# Side-chain requirements of a minibinder against a Gemmatimonadota response regulator

The starting design is a 63-residue minibinder modelled with two helices and their connecting loop against a response regulator from Gemmatimonadota. The target sequence may represent one domain of that protein. All structures are computed, and every verdict on binding rests on a prediction of the interface, not a measurement.

Target: MASPTVLLVDANEDSRLIYAAALRHHGLDVVAHECCEAAVECARVQPPDIIVLALTYATGPGWTALRTLKEDPATASIPILGVSTTGLPEHRDRALAMGCAAFLVKPVPPLQLLAVARDFLEGAHAAVA

Starting design: GPTIAEHQARVAELRQILAPILANLGNEDNIRKGDAYFVELSRHEEAVRILKKEERRRNGLPT

The two are predicted to dock like this:
Amino acid sequence: MASPTVLLVDANEDSRLIYAAALRHHGLDVVAHECCEAAVECARVQPPDIIVLALTYATGPGWTALRTLKEDPATASIPILGVSTTGLPEHRDRALAMGCAAFLVKPVPPLQLLAVARDFLEGAHAAVA
Amino acid sequence: GPTIAEHQARVAELRQILAPILANLGNEDNIRKGDAYFVELSRHEEAVRILKKEERRRNGLPT
């Protein structure tokens, strides 16, 4: 059985290193990118089972990536967990309306991220278990 | 509240604390400690980002 693959997109290096270490320790394969544009291309070429996407500001490359990923049939079905430094209801509502499966407000403990990711991975890939 | 320099000093300290924890994730207590330290690190990093943005805005610089 191949390990589920997480595509982790966050400009913050500490977040990428720490989340990747925690997820890999718990049996997930992680591909991490700081650049949203590179991550979108990666998702098209090697579709992950789930995407963790940083949505730090009201506008920015994370929101563009979210739109692109959800508008492209090749990637539209991949669950996306939006992670943001701001908890404003407007940002959460927008992320969910654009197709995020969940919206999390930093700081998100690595074990909480793992638990949320597993909920979607088990629903999508747990047919044998 | 704490200055940018004080936040940055704590971030550096937390990176040093987290490094050996991340190397030894097999221990349940280390996993929980890692979560708590990462949460604290993230809060200080966000505080630095906000304070630097405020400083640039007050000085008429791009934010």
């Amino acid at each position: 059985m191949a390990s589920p693959t997480v595509l982790l997109v966050d400009a913050n290096e500490d977040s990428r290193l720490i989340y990747a270490a925690a997820l890999r320790h718990h049996g997930l394969d992680v591909v991490a990118h700081e650049c949203c544009e590179a991550a979108v291309e990666c998702a098209r070429v090697q579709p992950p089972d789930i995407i963790v996407l940083a949505l730090t500001y009201a506008t920015g490359p994370g929101w563009t990536a979210l739109r692109t990923l959800k508008e492209d049939p090749a990637t539209a079905s991949i669950p996306i967990l939006g992670v943001s430094t701001t908890g404003l209801p407007e940002h959460r509502d927008r992320a969910l309306a654009m197709g995020c499966a969940a919206f999390l407000v930093k700081p998100v403990p690595p074990l909480q991220l793992l638990a949320v990711a597993r909920d979607f991975l088990e629903g999508a890939h747990a047919a044998v278990a | 509240g704490p200055t940018i320099a004080e936040h940055q000093a704590r971030v550096a300290e937390l990176r040093q604390i987290l490094a050996p924890i991340l190397a030894n994730l097999g221990n349940e207590d280390n996993i929980r400690k890692g979560d708590a330290y990462f949460v604290e690190l993230s809060r200080h990093e966000e505080a630095v980002r906000i304070l630097k943005k405020e400083e640039r805005r007050r000085n008429g610089l791009p934010t």

The binder's second helix supplies most contacts, running from target Leu111 past a proline-rich stretch to Asn12, Asp14, Thr85 and Tyr57. Its first helix meets target Asp14 and Ile18, and the loop reaches target His25. Each variant edits the incumbent, the best design so far, and is compared with it. Edits carry forward only when a variant replaces the incumbent.

## Variant 1

The edits are p.Leu25Phe and p.Arg43Thr. Binder Leu25 rests against target Ala21 and His25, hydrogen-bonding to the latter through the backbone, while binder Arg43 grazes target Pro107. The model says the pair weakens the interface. No reliable placement emerges, so crowding by the rigid phenyl ring is only a conjecture.

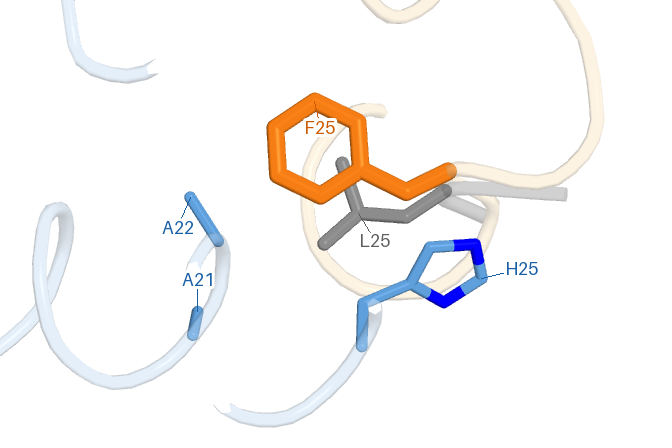
The p.Leu25Phe edit beside target Ala21, Ala22 and His25; close-ups show old side chains gray, new ones orange and target residues blue. Dashes in these pictures mark polar contacts in a single prediction; only those that persist from model to model count as bonds in the text.

## Variant 2

Here p.Arg43Ser accompanies p.Glu46Asp, which shortens an acidic side chain lying against target Thr85. The binder ends up with worse predicted binding. Its Ser43 skims target Pro107 much as arginine does, but its Asp46 scarcely reaches Thr85, suggesting that length matters at position 46.

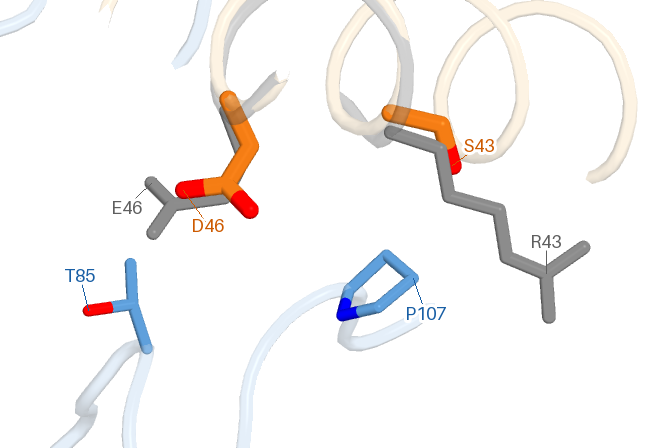
The p.Glu46Asp and p.Arg43Ser edits with target Thr85 and Pro107.

## Variant 3

The edits p.Val39Ala and p.Glu46Ala trim the side chains covering target Pro107 and Pro109, and target Thr85, respectively. Together they seem to hurt predicted binding severely. The model cannot place the binder with confidence; alanine may leave too little surface to meet the target at either site.

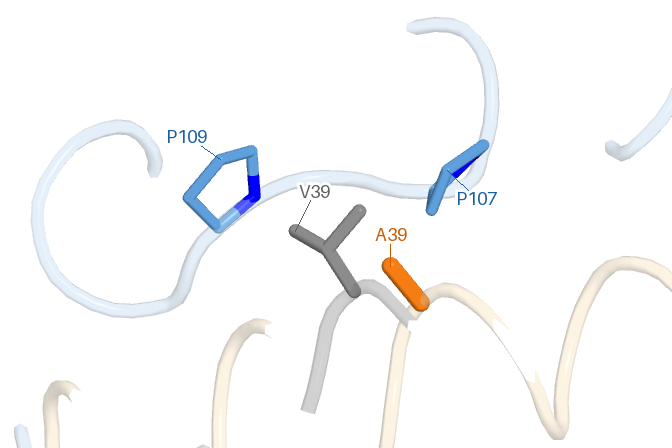
The p.Val39Ala edit with target Pro107 and Pro109.

## Variant 4

In the first helix, p.Arg15Trp replaces the salt-bridge partner of target Asp14, and p.Leu22Tyr replaces a leucine touching target Ile18. The model says the interface weakens greatly, and it offers no dependable pose. Lost charge pairing and added aromatic bulk are both plausible causes.

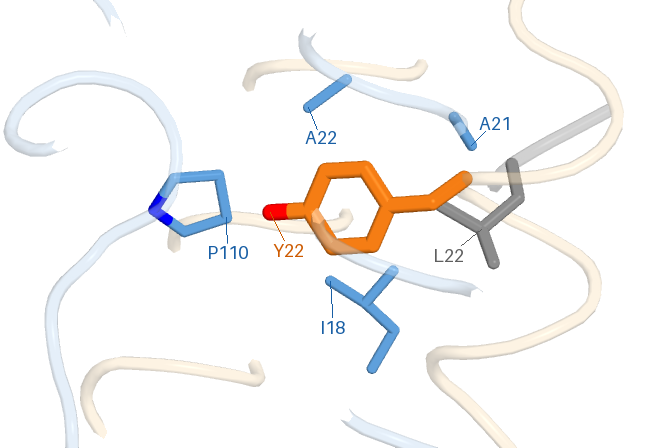
The p.Leu22Tyr edit with target Ile18, Ala21, Ala22 and Pro110.

## Variant 5

This variant combines p.Leu25Ile, beside target Ala21 and His25, with p.Ser42Met, beside target Pro107. Predicted binding ends up worse. Binder Ile25 keeps its contact and backbone bond with target His25 but loses Ala21, while binder Met42 extends to target Asn12 and Lys106 as well as Pro107. Isoleucine's earlier branching may fit less well, and methionine's wider reach brings no net gain.

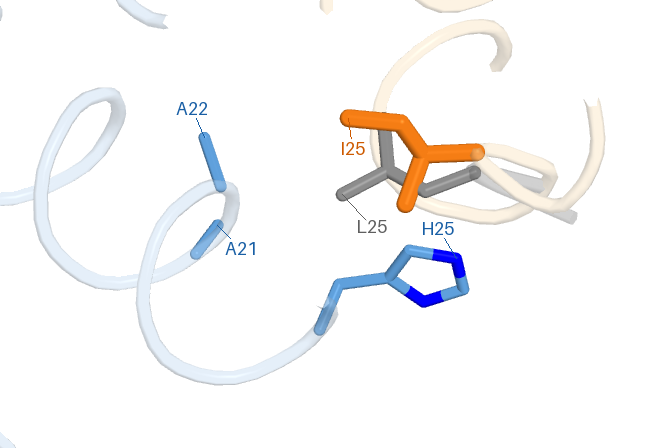
The p.Leu25Ile edit with target Ala21, Ala22 and His25.

## Variant 6

The edits are p.Glu45Arg and p.Glu46Gln. Binder Glu45 hydrogen-bonds to target Asn12 and lies against Asp14 despite their like charges; binder Glu46 touches target Thr85. The pair appears very harmful to predicted binding, and the docking is uncertain. Arginine could in principle pair with Asp14, but it cannot accept a hydrogen bond from Asn12 as glutamate can.

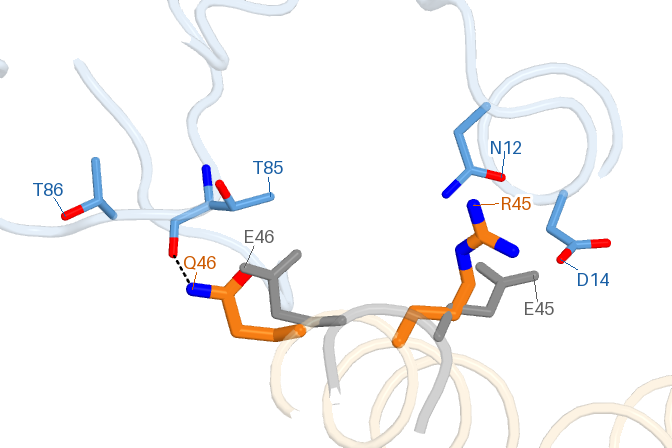
The p.Glu45Arg and p.Glu46Gln edits with target Asn12, Asp14, Thr85 and Thr86.

## Variant 7

Here p.Glu45Lys again alters the residue beside target Asn12 and Asp14, while p.Val11Ile changes one without stable target contact. The model says the interface is much weaker and finds no trustworthy arrangement. With variant 6, this suggests that glutamate's hydrogen bond outweighs the nearby repulsion, although neither charge reversal is tested alone.

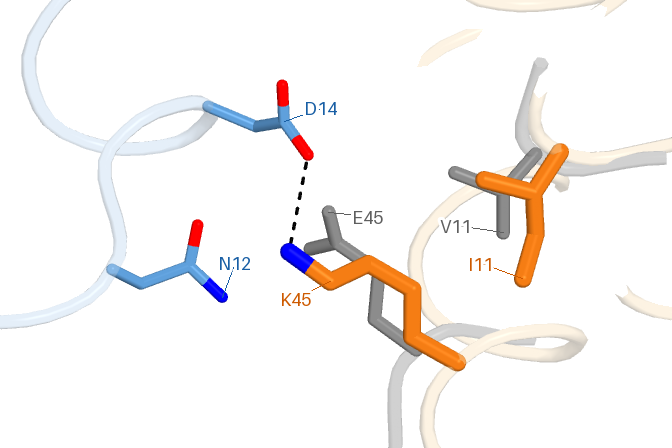
The p.Glu45Lys and p.Val11Ile edits with target Asn12 and Asp14.

## Variant 8

The edit p.Leu22Trp enlarges the neighbour of target Ile18, and p.Arg43Pro replaces a residue just brushing target Pro107. The binder ends up with far worse predicted binding and no settled position. Proline probably disturbs the second helix, and tryptophan, like tyrosine earlier, may be too large at position 22.

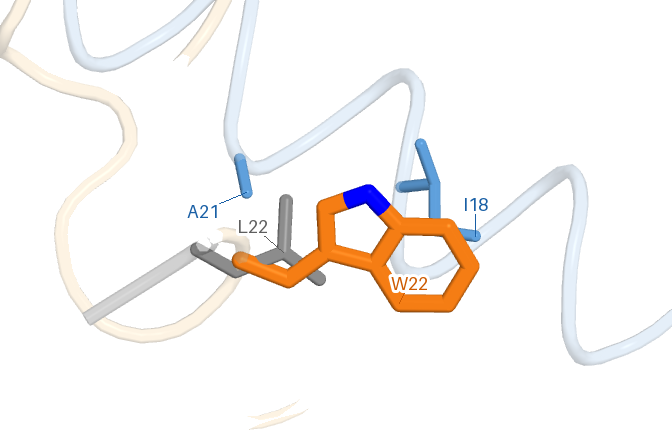
The p.Leu22Trp edit with target Ile18 and Ala21, the variant superimposed on the earlier design's pose.

## Variant 9

The edits p.Arg43Tyr and p.Glu46Leu alter the slight contact with target Pro107 and the firmer one with Thr85. They seem to hurt predicted binding. Binder Tyr43 finds no lasting partner, while binder Leu46 still meets target Thr85. The contacts explain little, although leucine may suit this polar spot less well.

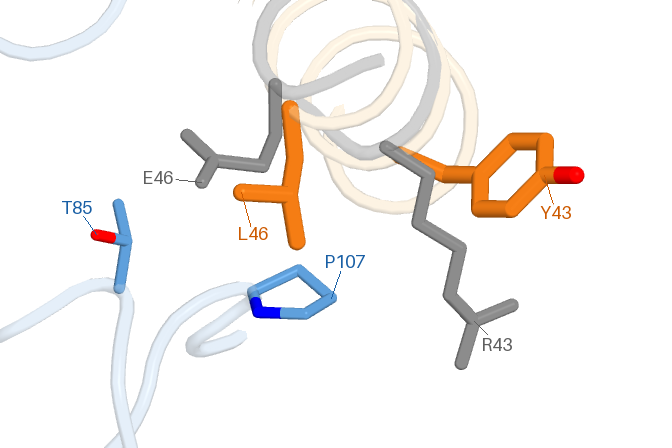
The p.Glu46Leu and p.Arg43Tyr edits with target Thr85 and Pro107.

## Variant 10

Here p.Ile31Gln replaces a hydrophobic residue against target Leu111, and p.Lys53Arg changes one with no regular target contact. The model says the pair greatly strengthens the interface, and this variant becomes the incumbent. Binder Gln31 exchanges the Leu111 contact for a hydrogen bond to target His26, while binder Arg53 stays clear of the target. An amide pairing with the histidine ring is the likelier explanation, but the edits are not separated.

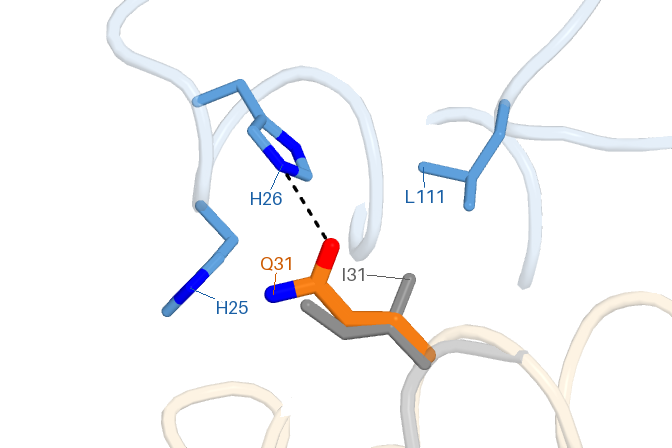
The p.Ile31Gln edit with target His25, His26 and Leu111.

## Variant 11

The edits p.Gly34Met, in the second helix, and p.Thr63Gln, at the C terminus, both replace residues lacking consistent target contact. Predicted binding ends up better, and both join the incumbent. Binder Met34 settles among target Ile18, Ala22, Pro110 and Leu111, while binder Asp35 loses contact with Pro110 and Gln63 remains unengaged. Methionine probably fills a hydrophobic space that glycine leaves empty and may also steady the helix, though it is not tested alone.

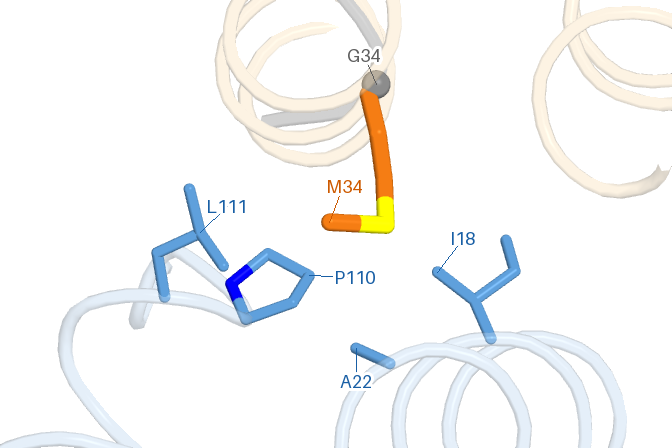
The p.Gly34Met edit with target Ile18, Ala22, Pro110 and Leu111.

## Variant 12

The edit p.Gln31Glu puts a charge on the partner of target His26, and p.Leu41Pro replaces a leucine against target Asp14. They seem to hurt predicted binding badly, leaving no credible pose. A mid-helix proline removes a backbone hydrogen-bond donor and could explain this alone, so little can be inferred about glutamate.

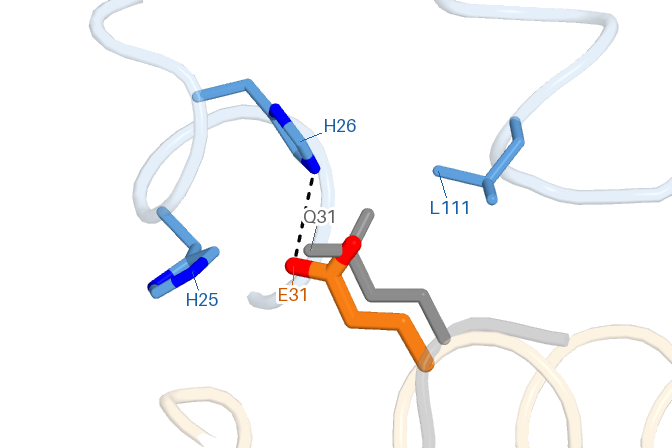
The p.Gln31Glu edit with target His25, His26 and Leu111.

## Variant 13

The same positions, facing target His26 and Asp14, now receive p.Gln31Asn and p.Leu41Gln. The model says the interface weakens sharply. Binder Asn31 and Gln41 both keep those contacts, although binder Glu45 no longer rests against target Asp14. This hardly accounts for so large a change, and shows that retaining the His26 bond is not sufficient.

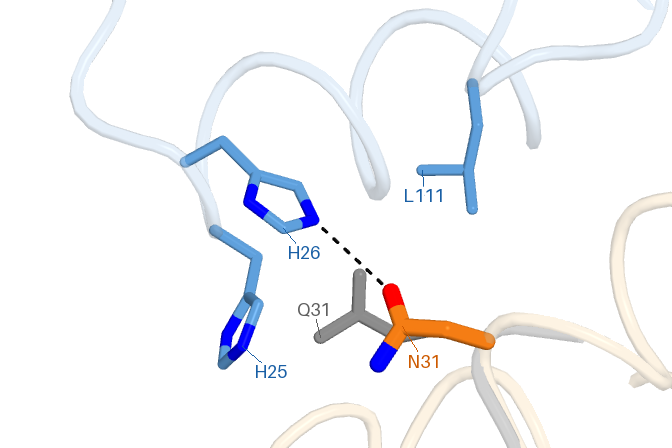
The p.Gln31Asn edit with target His25, His26 and Leu111.

## Variant 14

The edit p.Phe38Leu replaces a ring set among target Ser15, Ile18, Tyr19 and Pro110; p.Arg49Val replaces a residue only skimming target Thr56 and Tyr57. The binder ends up with worse predicted binding. Its Val49 meets both residues more fully, but its Leu38 loses target Ser15. Binder Arg15 gains contacts with target Glu13, including a salt bridge, and Leu17, but stops lying against Asp14. Binder Gln31 loses its His26 bond and Met34 its Leu111 contact. An underfilled pocket may let the binder shift.

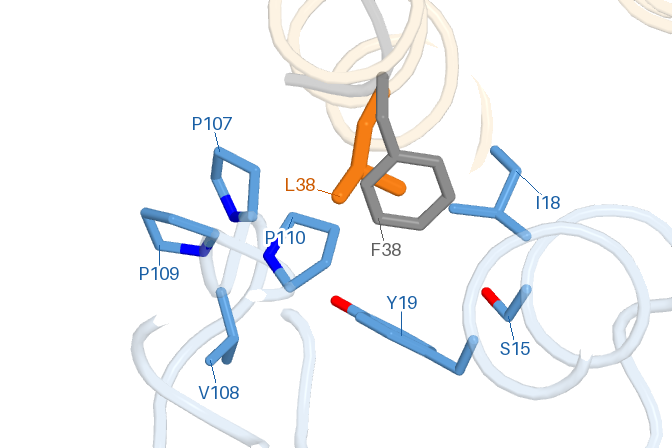
The p.Phe38Leu edit with target Ser15, Ile18, Tyr19 and Pro107 to Pro110.

## Variant 15

In the loop, p.Leu25Trp replaces the residue against target Ala21 and His25, and p.Gly26Asn one that grazes His25. The pair seems to hurt predicted binding greatly. Binder Trp25 keeps leucine's contacts and adds target Ala22 and His26, Asn26 stays marginal, and Asp35 regains target Pro110. However, binder Gln31 loses its bond to His26, perhaps because the indole intrudes there.

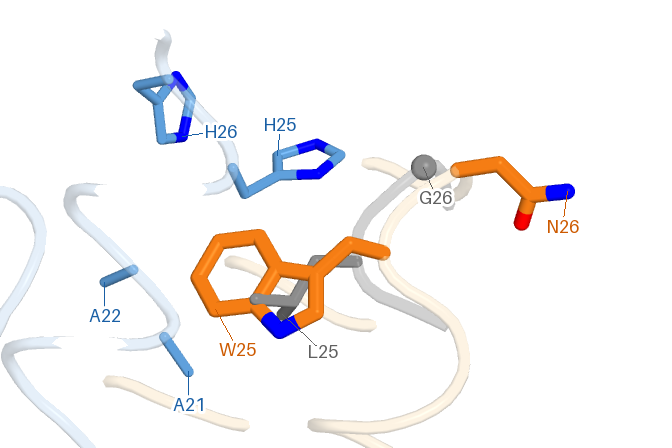
The p.Leu25Trp and p.Gly26Asn edits with target Ala21, Ala22, His25 and His26.

## Variant 16

The edits p.Phe38Val and p.Leu41Ile introduce β-branched residues at the pocket beside target Tyr19 and against target Asp14. The model says the interface is far weaker. Binder Val38 retains only target Ile18 and Pro110, and Ile41 hardly reaches Asp14. Binder Glu45 and Glu46 stop resting against target Asp14 and Thr85, while binder Leu18 gains target Ile18 and Asp35 regains Pro110. As in variant 14, a smaller residue 38 probably leaves the pocket underfilled.

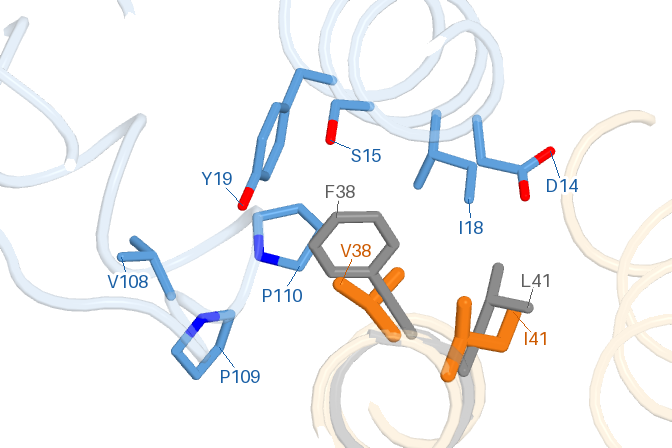
The p.Phe38Val and p.Leu41Ile edits with target Asp14, Ser15, Ile18, Tyr19 and Val108 to Pro110.

## Variant 17

Here p.Arg15Asn replaces the salt-bridge partner of target Asp14, and p.Val39Trp enlarges the residue over target Pro107 and Pro109. Predicted binding ends up worse. Binder Asn15 offers Asp14 only a hydrogen bond, and Trp39 loses Pro109, although binder Phe38 and Arg49 gain contact with target Val108 and Thr56, respectively. Lost charge pairing or a poorer fit over the prolines could be responsible.

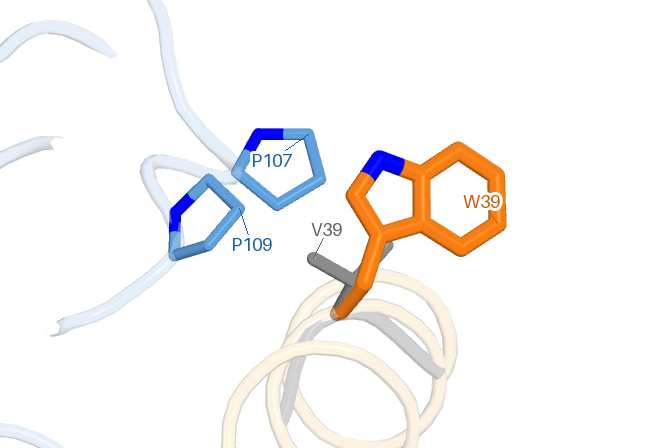
The p.Val39Trp edit with target Pro107 and Pro109.

## Variant 18

The edits are p.Leu25Asp, at target Ala21 and His25, and p.Arg43Gly, at the slight contact with target Pro107. They appear to hurt predicted binding severely. Binder Asp25 only brushes target His25, without the backbone bond, and Gly43 has no stable contact. Binder Met34 and Ser42 lose target Leu111 and Pro107, respectively, while Asp35 regains Pro110. Aspartate probably suits leucine's nonpolar seat poorly, and glycine may loosen the helix.

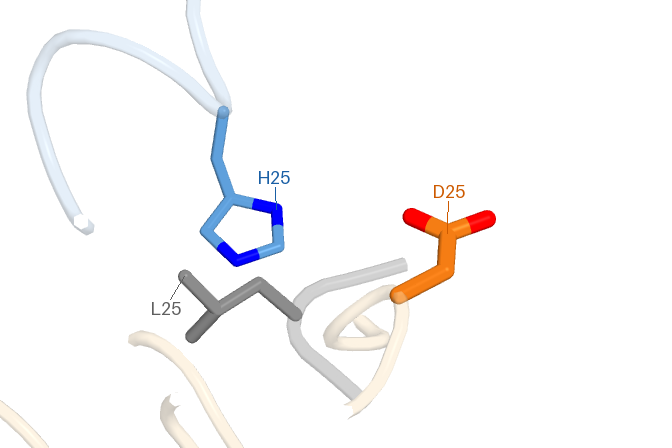
The p.Leu25Asp edit with target His25, the old binder superimposed on the new pose.

## The resulting design and what the target favors

The best design is variant 11, carrying p.Ile31Gln, p.Gly34Met, p.Lys53Arg and p.Thr63Gln. Its modelled interface is confident, and its predicted binding is far better than that of the starting design.

Final design: GPTIAEHQARVAELRQILAPILANLGNEDNQRKMDAYFVELSRHEEAVRILKREERRRNGLPQ

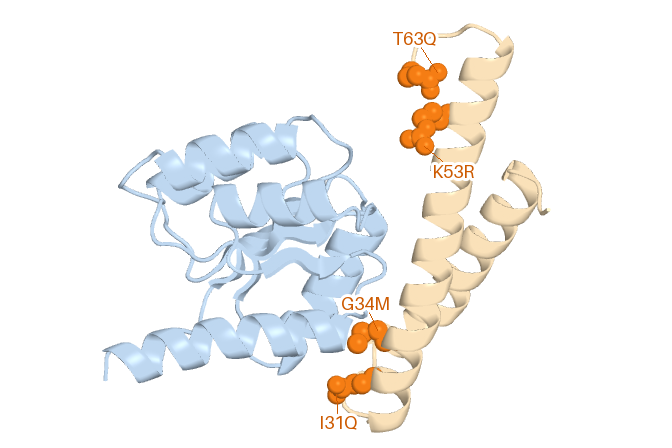
The whole final complex, with the target pale blue, the binder pale orange and side chains differing from the start as orange spheres.

Because every variant pairs two edits, individual preferences remain inferences. The predictions favor a well-filled hydrophobic centre, with binder Met34 and Phe38 covering the surface around target Ile18 and Pro110. Around it they favor moderately sized aliphatic residues: Leu22 at target Ile18, Leu25 at Ala21 and His25, Val39 over Pro107 and Pro109, and Leu41 beside Asp14.

At the margins, the favored design places polar partners: binder Arg15 for target Asp14, Gln31 for His26, Asp35 for the Leu111 backbone, Glu45 for Asn12 and Glu46 against Thr85, with a small Ser42 at Pro107. The predictions argue against aromatic bulk at binder positions 22, 25 and 39, smaller residues at 38, 39 and 46, positive charge at 45, and proline or added glycine within the second helix.